# Worked Questions on a Two-Helix Minibinder and a Bacterial Metal-Binding Protein

The target is a metal-binding protein from Bacteria; the sequence shown may be one domain of it. Every structure and every binding outcome below is a computer prediction, and none has been measured in a laboratory.

Target sequence: MEDLRRMAREAGAFEARVIEAATVAVAPWVRWKCQYGCPGYGQSLCCPPHSPRPEETAAVLRCYRHGVLLLAEQSWLVRYLVGQLEQAAFKAGFYKAFGLGAGPCGLCEKCTLTGPCRRPAEARPAMEACGIDVFQTVRNNGLELPVAREPGQPCARVGLVLVE

Starting design: SLLRELIKLLAEYMKSNGFDDYEDDSNYDDSDSKSDYREFVRLFNRVARNGDDEEVERLIKKIKKKMRKRSSQ

Predicted structure:
């Protein structure tokens, strides 16, 4: 676990923490903000309504004890880092390892919505797309995200790798 | 490593040009000024996955060229 945390920091996360899966907060209202506040809703197989429902996410979380929570300045970097940590965890024997990223999937120029994902081994949903309350999860683990932001200020994007 | 250099360079490029992620994380397309953001992210995802040093170096050079042109304007 500490090797994965260190790997995230060395690869560009400005914060990385080993967390208990029980600290991951799931709330049904999270996906409402996607449906009624995101122009990308329904435009990717990794976005709602195609992504896991909050109740499914809660059930999956009960299968884990620990994960690595990471913060980076850019969602593309978060997506890269969770992919790298998932691979490293799997190679280390954590057969259930699974990463959750930030922001929309950027693997394809246009997502195929009517067929299976063209890159299923690499595509991962964002934490919020799965109904995870990112702000509460970060607070549960002793960190803080700004709830209000100004344009041009540094931002934090959050990723999670469920390990075991 | 070339990949770590690419990561640092791309992060600098995005930050210095105001391509911070909060404006784009909803999959929203604001046409012309955001096309570089989407293109570079897509290219990064491709080269980071396969690990080809020649492709990584080519992307580094492409970003550096864009940085010079934007900084001179």
């Amino acid at each position: 676990m500490e090797d994965l945390r260190r790997m995230a920091r060395e690869a560009g996360a400005f914060e990385a923490r080993v967390i208990e899966a029980a600290t991951v907060a799931v709330a049904p209202w999270v996906r409402w903000k996607c449906q009624y506040g995101c122009p990308g809703y329904g435009q990717s197989l990794c976005c709602p309504p195609h992504s896991p429902r909050p109740e499914e996410t809660a059930a999956v979380l009960r299968c884990y004890r620990h994960g690595v929570l990471l913060l980076a300045e850019q969602s593309w970097l978060v997506r890269y880092l969770v992919g790298q940590l998932e691979q490293a965890a799997f190679k280390a024997g954590f057969y259930k390892a699974f990463g959750l990223g930030a922001g929309p999937c950027g693997l394809c120029e246009k997502c195929t919505l009517t067929g299976p994902c063209r890159r299923p081994a690499e595509a991962r949903p964002a934490m919020e797309a799965c109904g995870i309350d990112v702000f509460q999860t970060v607070r549960n683990n002793g960190l803080e995200l700004p709830v209000a932001r100004e344009p041009g200020q540094p931002c934090a994007r959050v990723g999670l790798v469920l390990v075991e | 490593s070339l990949l770590r250099e690419l990561i640092k360079l791309l992060a600098e490029y995005m930050k210095s040009n105001g391509f911070d992620d909060y404006e784009d994380d909803s999959n929203y397309d604001d046409s012309d000024s955001k096309s570089d953001y989407r293109e570079f992210v897509r290219l990064f995802n491709r080269v980071a996955r396969n690990g080809d040093d020649e492709e990584v170096e080519r992307l580094i050079k492409k970003i550096k060229k864009k940085m010079r042109k934007r900084s001179s304007q």

The starting design is a minibinder with two helices joined by a long loop. Its first helix lays Leu3 and Ile7 against the target's Tyr80, and Leu10 and Ala11 against the target's Trp76. In the second helix, Phe44 touches both of those aromatic residues, with Val41 on Trp76 and Ala48 on Tyr80. Charge frames this greasy center: binder Lys15 pairs with target Glu73, Arg49 with target Glu122, and loop residue Asp21 with target Arg157. Asp21 also hydrogen-bonds to target Ser75.

Each candidate below is compared with the incumbent, the best design so far. Mutations are always in the binder.

## p.Phe19Trp + p.Val41Ile + p.Phe44Asn + p.Arg49Tyr

Q: One loop residue and three helix 2 residues change together. How does the candidate fare?

A: It ranks far lower, and the incumbent stays. Phe44 had covered target Trp76 and Tyr80, Val41 had touched Trp76, and Arg49 had paired with Glu122; Phe19 made only slight contact. The new side chains have no reliable predicted placement. Polar Asn44 probably suits the aromatic pair poorly, but four mutations made together cannot be separated.

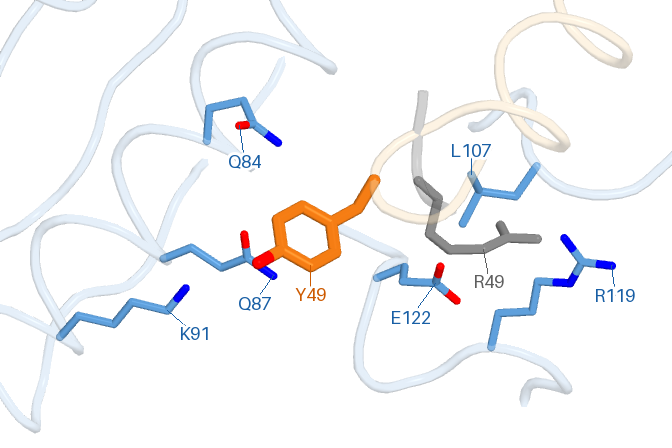
Close-up of p.Arg49Tyr, the variant laid onto the earlier design's pose, with target residues including Glu122, Arg119 and Gln87 in blue, the old side chain gray and the new one orange. Each close-up shows one of several predicted models, with close polar atoms joined by dashes; the description keeps to bonds found in a majority of the models.

## p.Arg42Tyr + p.Phe44Val

Q: Two helix 2 residues change, one to an aromatic and one to a smaller apolar side chain. What follows?

A: Predicted binding is greatly reduced, so neither mutation is kept. Arg42 had rested on target Glu109, and Phe44 on Trp76 and Tyr80. Neither replacement can be placed with confidence. Valine is apolar but smaller and without a ring, which may leave the aromatic pair poorly covered; this pair alone does not show which mutation matters.

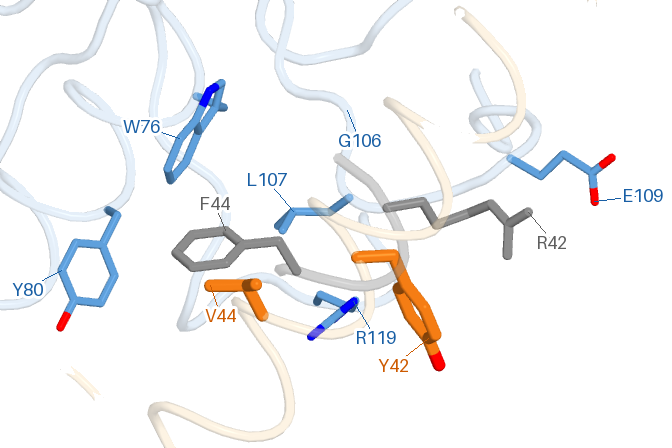
Close-up of p.Arg42Tyr and p.Phe44Val with target residues including Trp76, Tyr80 and Glu109.

## p.Phe19Glu + p.Tyr22Ser

Q: Two aromatic residues in the loop become polar. Does the ranking move?

A: Hardly: the candidate ranks level with the incumbent, which remains in place. Phe19 had only grazed target Gln74, and Tyr22 only grazed Arg149 and Arg157. Their replacements touch nothing steadily. The binder shifts, and the backbone of Ala11 gains a hydrogen bond to Gln74. Side chains that contribute little probably cost little to lose.

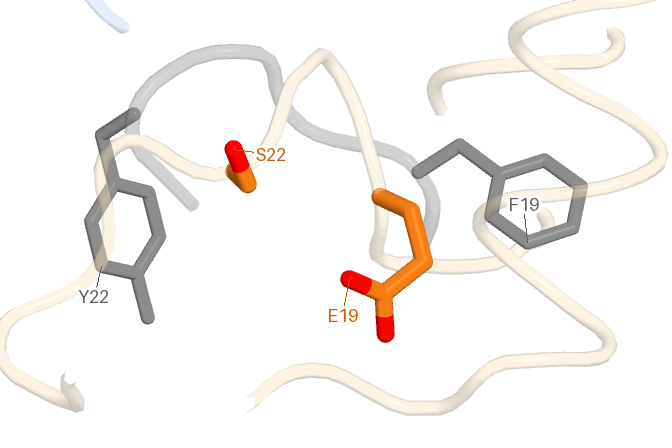
Close-up of p.Tyr22Ser and p.Phe19Glu, the old binder laid onto the new pose, with no target residue close enough to be drawn.

## p.Lys15Arg + p.Gly18Asn + p.Phe19Ile + p.Asp20Gln

Q: The end of helix 1 and the start of the loop take four mutations. What is the result?

A: The candidate ranks higher and becomes the incumbent, carrying all four forward. Arg15 keeps the salt bridge to target Glu73, as its positive charge allows. Ile19's backbone now hydrogen-bonds to Gln74, while residue 18 stays clear of the target and Gln20 makes only slight contact. The binder also shifts, bringing Met14 and Tyr37 onto Trp76 and pairing Glu23 with Arg79. Which mutation deserves credit is unknown.

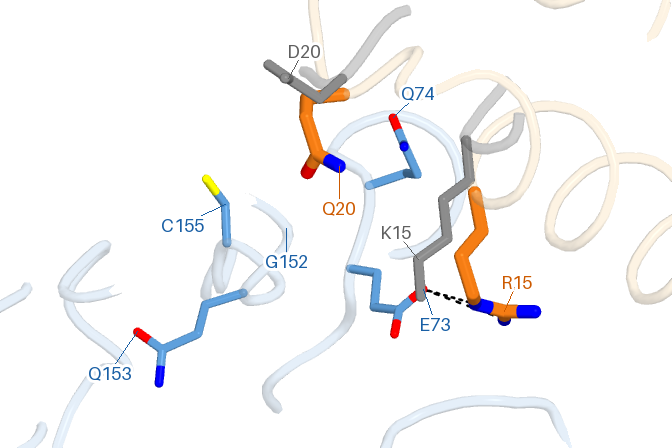
Close-up of p.Asp20Gln and p.Lys15Arg with target residues including Glu73, Gln74 and Cys155.

## p.Asp24Phe

Q: A single acidic loop residue becomes a large aromatic one. Better, worse or neither?

A: Neither; predicted binding is essentially unchanged and Asp24 stays. Asp24 had merely brushed target Pro104, whereas Phe24 rests on Gly103. Meanwhile Ile19's backbone loses its hydrogen bond to Gln74. The added apolar contact and the lost hydrogen bond may roughly offset each other.

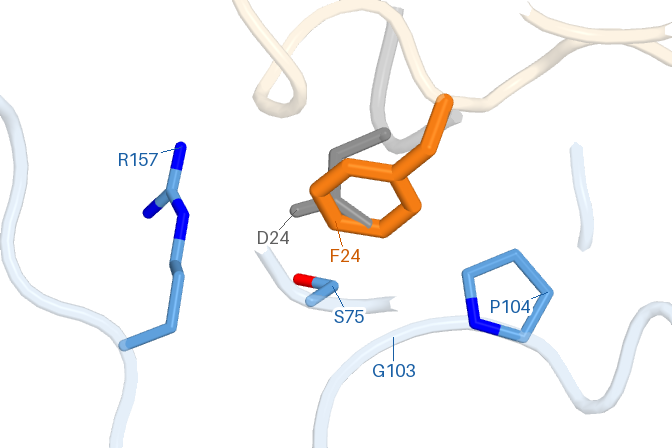
Close-up of p.Asp24Phe with target residues Ser75, Gly103, Pro104 and Arg157.

## p.Asp21Thr + p.Asp24Thr + p.Ser26Ile + p.Phe44Met

Q: Three loop positions change along with one in helix 2. Where does this candidate land?

A: Far below the incumbent, which is retained. Asp21 had formed a salt bridge with target Arg157 and hydrogen bonds to Ser75, and Phe44 had covered Trp76 and Tyr80. Asp24 and Ser26 had done little. None of the four new residues has a dependable position. Threonine cannot supply aspartate's negative charge, a plausible part of the loss, though the mutations are not isolated.

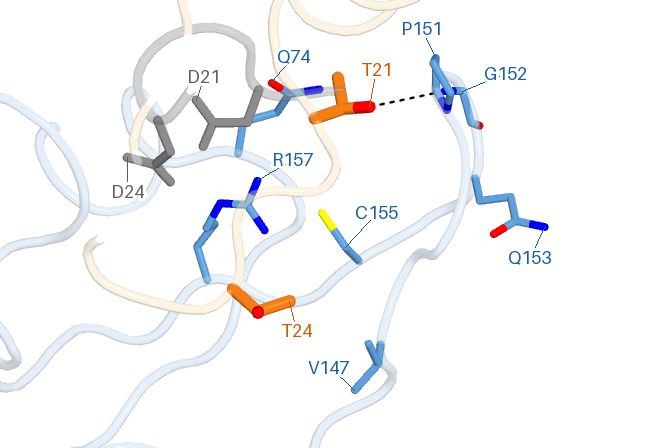
Close-up of p.Asp21Thr and p.Asp24Thr with target residues including Gln74, Cys155 and Arg157.

## p.Phe44Ser

Q: Here helix 2's Phe44 changes alone, to a small polar residue. What does that do?

A: The candidate ranks far lower and Phe44 is kept. The phenylalanine had contacted both target Trp76 and Tyr80; Ser44 reaches only Trp76. The binder shifts, Ile7 leaves Tyr80, and Met14 leaves Gln74 and Trp76. New contacts to Gln74 from Ile7's backbone and from Asp21 do not rescue the ranking. Serine is probably too small and polar for this greasy surface.

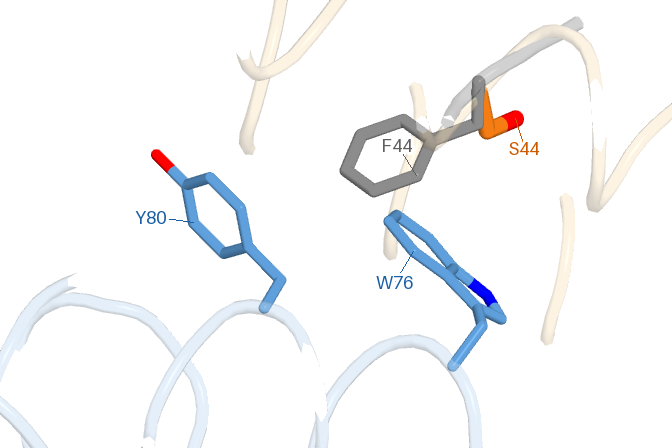
Close-up of p.Phe44Ser with target residues Trp76 and Tyr80.

## p.Leu10Glu + p.Phe44Thr

Q: One apolar residue in each helix becomes polar. How is the candidate ranked?

A: Much lower, leaving the incumbent untouched. Leu10 had sat on target Trp76, and Phe44 on Trp76 and Tyr80; the prediction places neither replacement reliably. A charged Glu10 and a polar Thr44 likely match these aromatic faces badly, but their separate shares are unknown.

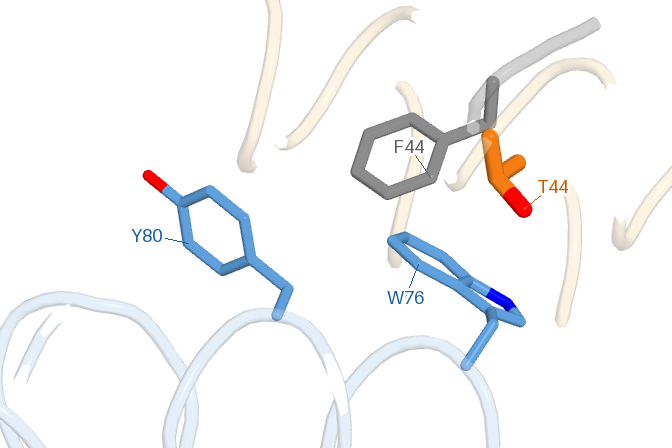
Close-up of p.Phe44Thr with target residues Trp76 and Tyr80.

## p.Phe44Ile

Q: Now Phe44 alone becomes isoleucine, which is still apolar. Is that enough?

A: No: predicted binding is strongly reduced, and the incumbent stands. The contacts with target Trp76 and Tyr80 give way to an uncertain placement. Since isoleucine is greasy, polarity cannot be the whole explanation; the missing aromatic ring may matter here.

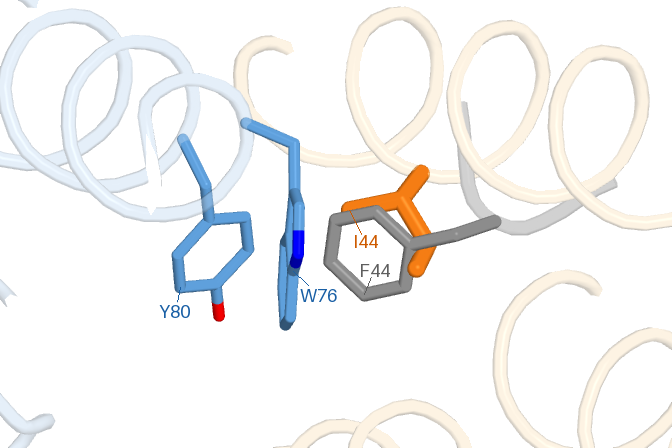
Close-up of p.Phe44Ile with target residues Trp76 and Tyr80.

## p.Leu3Glu + p.Glu23Pro

Q: An apolar residue near the start of helix 1 gains a charge, and a charged loop residue loses one. What happens?

A: The candidate ranks lower, so both originals remain. Leu3's apolar contact with target Tyr80 becomes a hydrogen bond from Glu3. Pro23 holds no steady contact, where Glu23 had paired with Arg79 and touched Pro104. Ile19's backbone bond to Gln74 also disappears. Charge may be a poor exchange for greasy contact at position 3, although the two mutations are not separated.

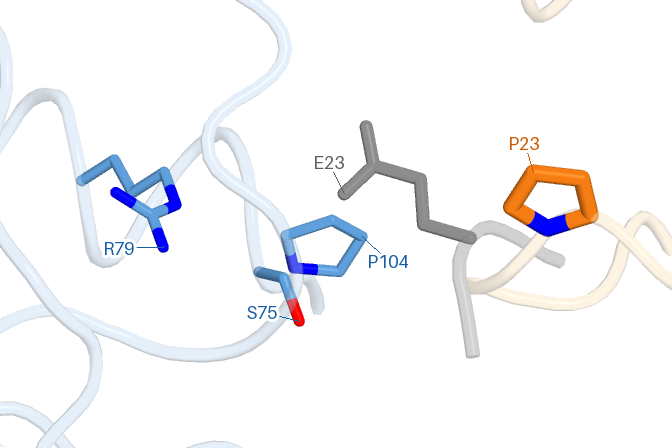
Close-up of p.Glu23Pro with target residues Ser75, Arg79 and Pro104.

## p.Asp20Met + p.Arg49LeuQ: The heading names position 20 by its starting residue; the incumbent already carries Gln20, so the mutations made here are p.Gln20Met in the loop and p.Arg49Leu in helix 2. Do they alter the ranking?

A: Not noticeably; the candidate ranks about level and the incumbent stays. Residue 20 makes only slight contact before and after. Arg49 had touched target Glu122 while lying near the like-charged Arg119; Leu49 instead rests on Tyr80, Gly83, Gln84 and Gln87. The binder shifts, losing Ile19's backbone bond to Gln74 and Glu23's salt bridge to Arg79. New apolar contact may compensate for what is lost.

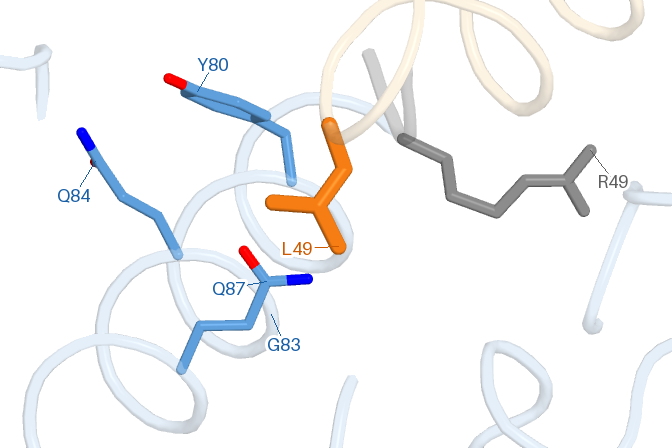
Close-up of p.Arg49Leu, the old binder laid onto the new pose, with target residues Tyr80, Gly83, Gln84 and Gln87.

## p.Ala48Tyr + p.Arg49Lys

Q: Neighboring helix 2 residues change, one becoming much larger and the other keeping its charge. What is the outcome?

A: Predicted binding is reduced, and neither mutation is carried forward. Tyr48 still touches target Tyr80, as Ala48 did, and Lys49 still touches Glu122. Elsewhere, Ile19's backbone bond to Gln74, Glu23's salt bridge to Arg79 and Tyr37's contact with Trp76 are lost. Similar losses accompanied the previous candidate without lowering it, so the contacts do not clearly explain this result.

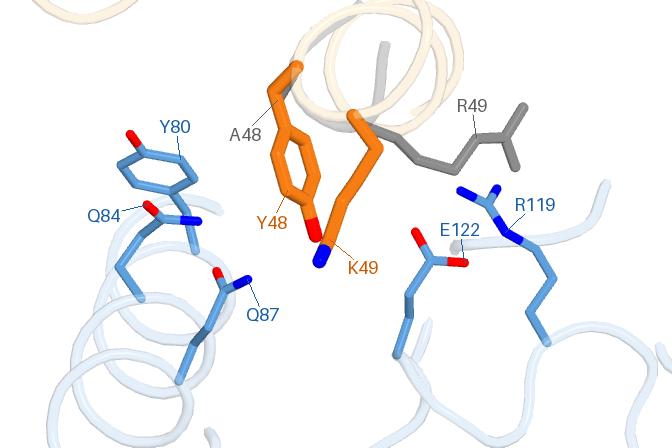
Close-up of p.Arg49Lys and p.Ala48Tyr with target residues including Tyr80, Arg119 and Glu122.

## p.Leu10Ala + p.Met14Leu + p.Asp21Asn + p.Asn45Glu

Q: Two helix 1 residues, one loop residue and one helix 2 residue change. How does the set perform?

A: It ranks far lower and is dropped. Leu10 and Met14 had covered target Trp76, Asp21 had paired with Arg157 and bonded to Ser75, and Asn45 had hydrogen-bonded to the backbone of Gly106. No replacement is placed with confidence. Asparagine lacks the negative charge that suits Arg157, one possible factor among four.

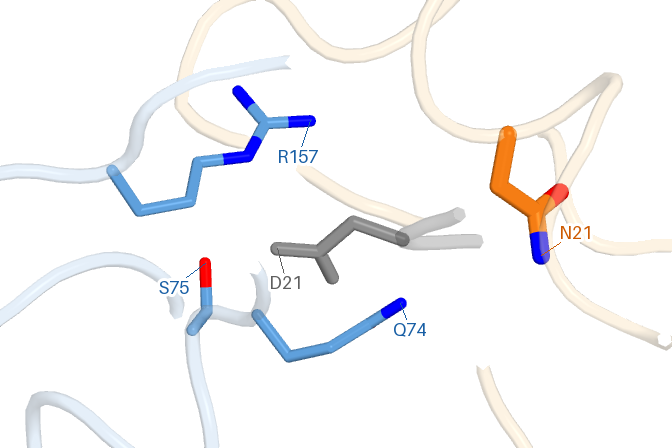
Close-up of p.Asp21Asn, the variant laid onto the earlier design's pose, with target residues Gln74, Ser75 and Arg157.

## p.Ile7Met + p.Ala11His

Q: Two helix 1 residues both become larger. Does the added size help?

A: Not in this pair, which ranks far lower; the incumbent remains. Met7 keeps contact with target Trp76 and Tyr80 but not Leu77, while His11 touches Gln74 as well as Trp76. The binder shifts, and Arg15 loses its salt bridge to Glu73, as does Ile19's backbone its bond to Gln74. Losing that charge pairing may contribute, but the effects of the two mutations remain entangled.

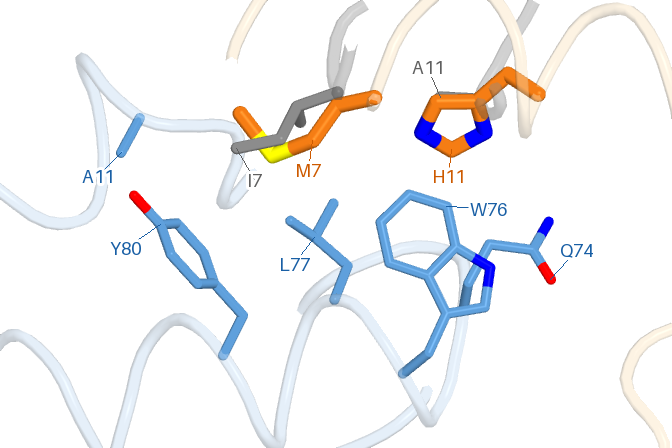
Close-up of p.Ile7Met and p.Ala11His with target residues including Trp76, Leu77 and Tyr80.

## p.Arg42Tyr

Q: This helix 2 mutation appeared earlier beside p.Phe44Val. What does it do alone?

A: Very little: predicted binding is about unchanged, and Arg42 stays. It had only grazed target Glu109, and Tyr42 has no steady contact. Glu23 swaps its salt bridge with Arg79 for contact with Gly103, and Tyr37 leaves Trp76. A residue this peripheral probably has little to lose, which points toward p.Phe44Val as the larger problem in the earlier pair, though the incumbent has changed since then.

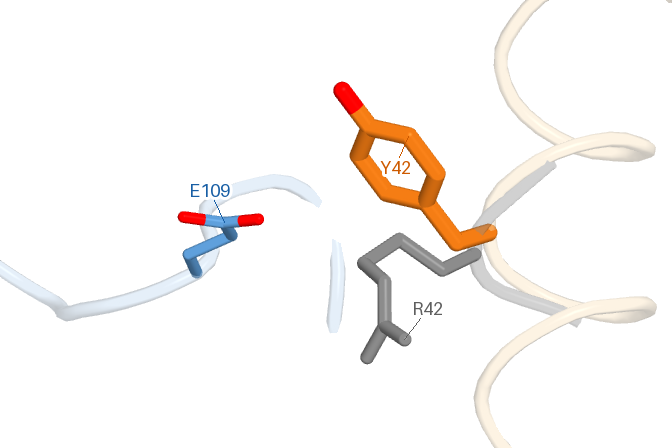
Close-up of p.Arg42Tyr with target residue Glu109.

## p.Ala11Leu

Q: Position 11 in helix 1 changes again, this time alone and to a larger apolar residue. What results?

A: The candidate ranks higher and becomes the incumbent, now with Leu11. Ala11 had touched target Trp76; Leu11 touches Trp76 and Leu77, and Asp21 gains contact with Gln74. The longer greasy side chain probably covers more of an apolar patch.

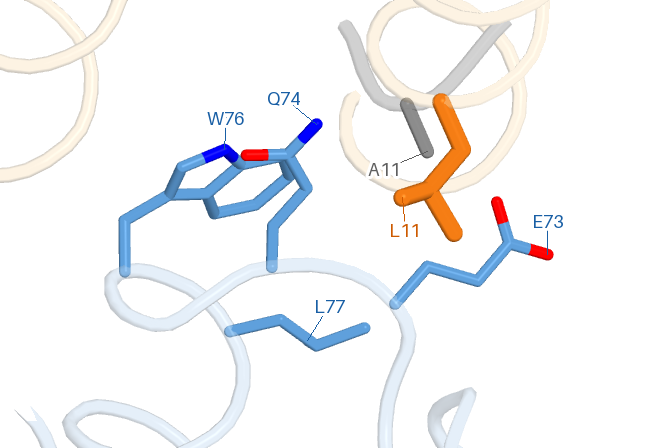
Close-up of p.Ala11Leu with target residues Glu73, Gln74, Trp76 and Leu77.

## p.Ile7Phe + p.Arg15Phe + p.Ala48Asn + p.Arg49His

Q: Two residues in each helix change. Where does the candidate rank?

A: Far lower, so Leu11's design remains the incumbent. Ile7 had rested on target Leu77 and Tyr80, Ala48 on Tyr80, Arg15 had paired with Glu73, and Arg49 with Glu122. All four replacements lack a trustworthy placement. Phe15 cannot offer a positive charge to Glu73, which may hurt, but no single mutation can be held responsible.

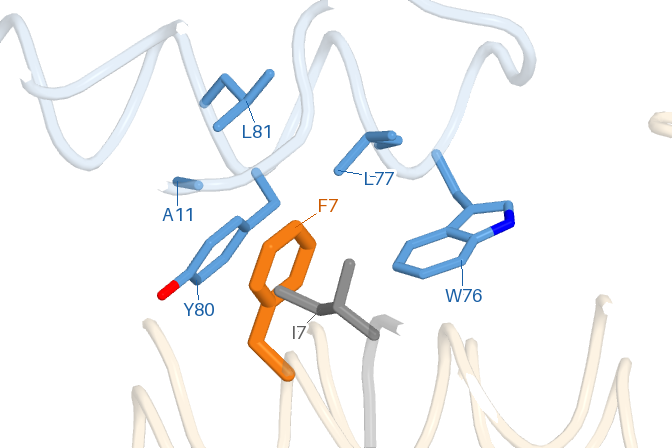
Close-up of p.Ile7Phe with target residues including Trp76, Leu77 and Tyr80.

## p.Leu3Ser + p.Arg4Gln + p.Asp21Glu + p.Ala48Ile

Q: Two residues near the start of helix 1, one in the loop and one in helix 2 change. What is the effect?

A: The candidate ranks lower and none of it is kept. Ser3 and Gln4 only graze target Tyr80 and Glu10, where Leu3 and Arg4 had made firmer contact. Glu21 preserves the links to Ser75 and Arg157, and Ile48 still touches Tyr80. As the binder shifts, Met14 leaves Trp76 and Glu23 loses Arg79. Weaker contact at the start of helix 1 is a plausible cause, not an isolated one.

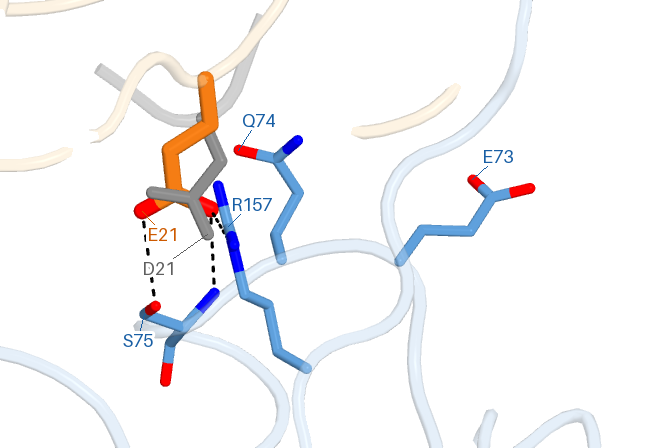
Close-up of p.Asp21Glu with target residues Glu73, Gln74, Ser75 and Arg157.

## p.Leu3Met + p.Asp24Phe

Q: Position 3 in helix 1 swaps one apolar residue for another, and p.Asp24Phe returns in the loop. How does the pair do?

A: It ranks higher and replaces the incumbent. Met3 keeps the contact with target Tyr80. Phe24 gives up Asp24's salt bridge with Arg157 but touches both Gly103 and Arg157. The broader apolar contact may help; still, p.Asp24Phe alone made no difference in an earlier incumbent, so the credit cannot be divided.

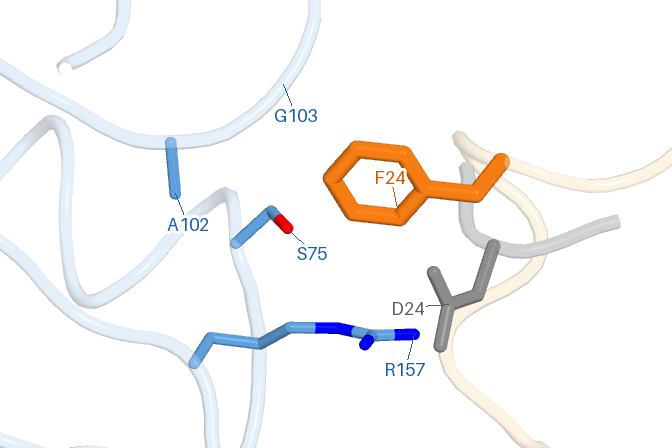
Close-up of p.Asp24Phe with target residues Ser75, Ala102, Gly103 and Arg157.

## The Overall Best Design

This last candidate is the overall best and ranks far higher than the starting design. It carries p.Leu3Met, p.Ala11Leu, p.Lys15Arg, p.Gly18Asn, p.Phe19Ile, p.Asp20Gln and p.Asp24Phe.

Final design: SLMRELIKLLLEYMRSNNIQDYEFDSNYDDSDSKSDYREFVRLFNRVARNGDDEEVERLIKKIKKKMRKRSSQ

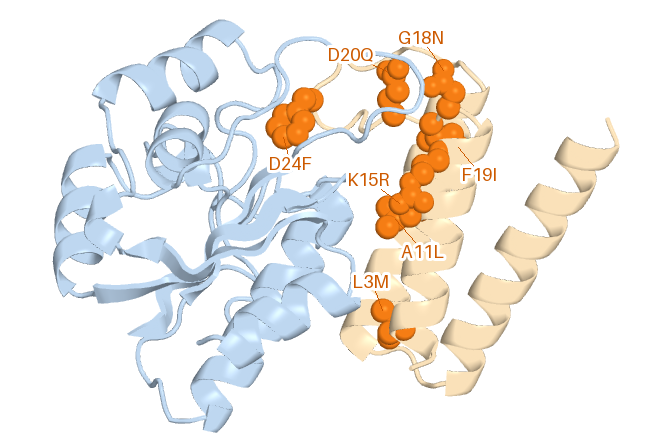
The whole final complex, with the target pale blue, the binder pale orange and the side chains that differ from the start shown as orange spheres.

## What This Target Wants from a Binder

The predictions favor a greasy center built on target Trp76, Leu77 and Tyr80. Binder position 44 is the clearest case: it wants phenylalanine. Serine and isoleucine each rank far lower alone, and asparagine, valine, methionine and threonine do so in company. Position 11 favors leucine over alanine, shown in isolation. Position 3 appears to want an apolar side chain, since leucine and methionine serve while glutamate and serine appear only in lower-ranked groups. Keeping Ile7 and Leu10 is the cautious choice, though their replacements were never tested alone.

Around that center, charge should be complementary. An acidic residue at position 21 suits target Arg157 and Ser75, and a positive one at 15 suits Glu73; uncharged replacements at both occur only in far lower-ranked groups, so the evidence is suggestive. Phenylalanine at 24 is tolerated alone and belongs to the best design.

Other positions look more forgiving. Tyrosine at 42 changes little, and leucine at 49 is tolerated alongside methionine at 20. Alanine at 48 is a sensible default, because every group replacing it ranks lower, for reasons that remain unresolved. Above all, the predictions advise against shrinking Phe44 or placing polar side chains against the target's aromatic pair.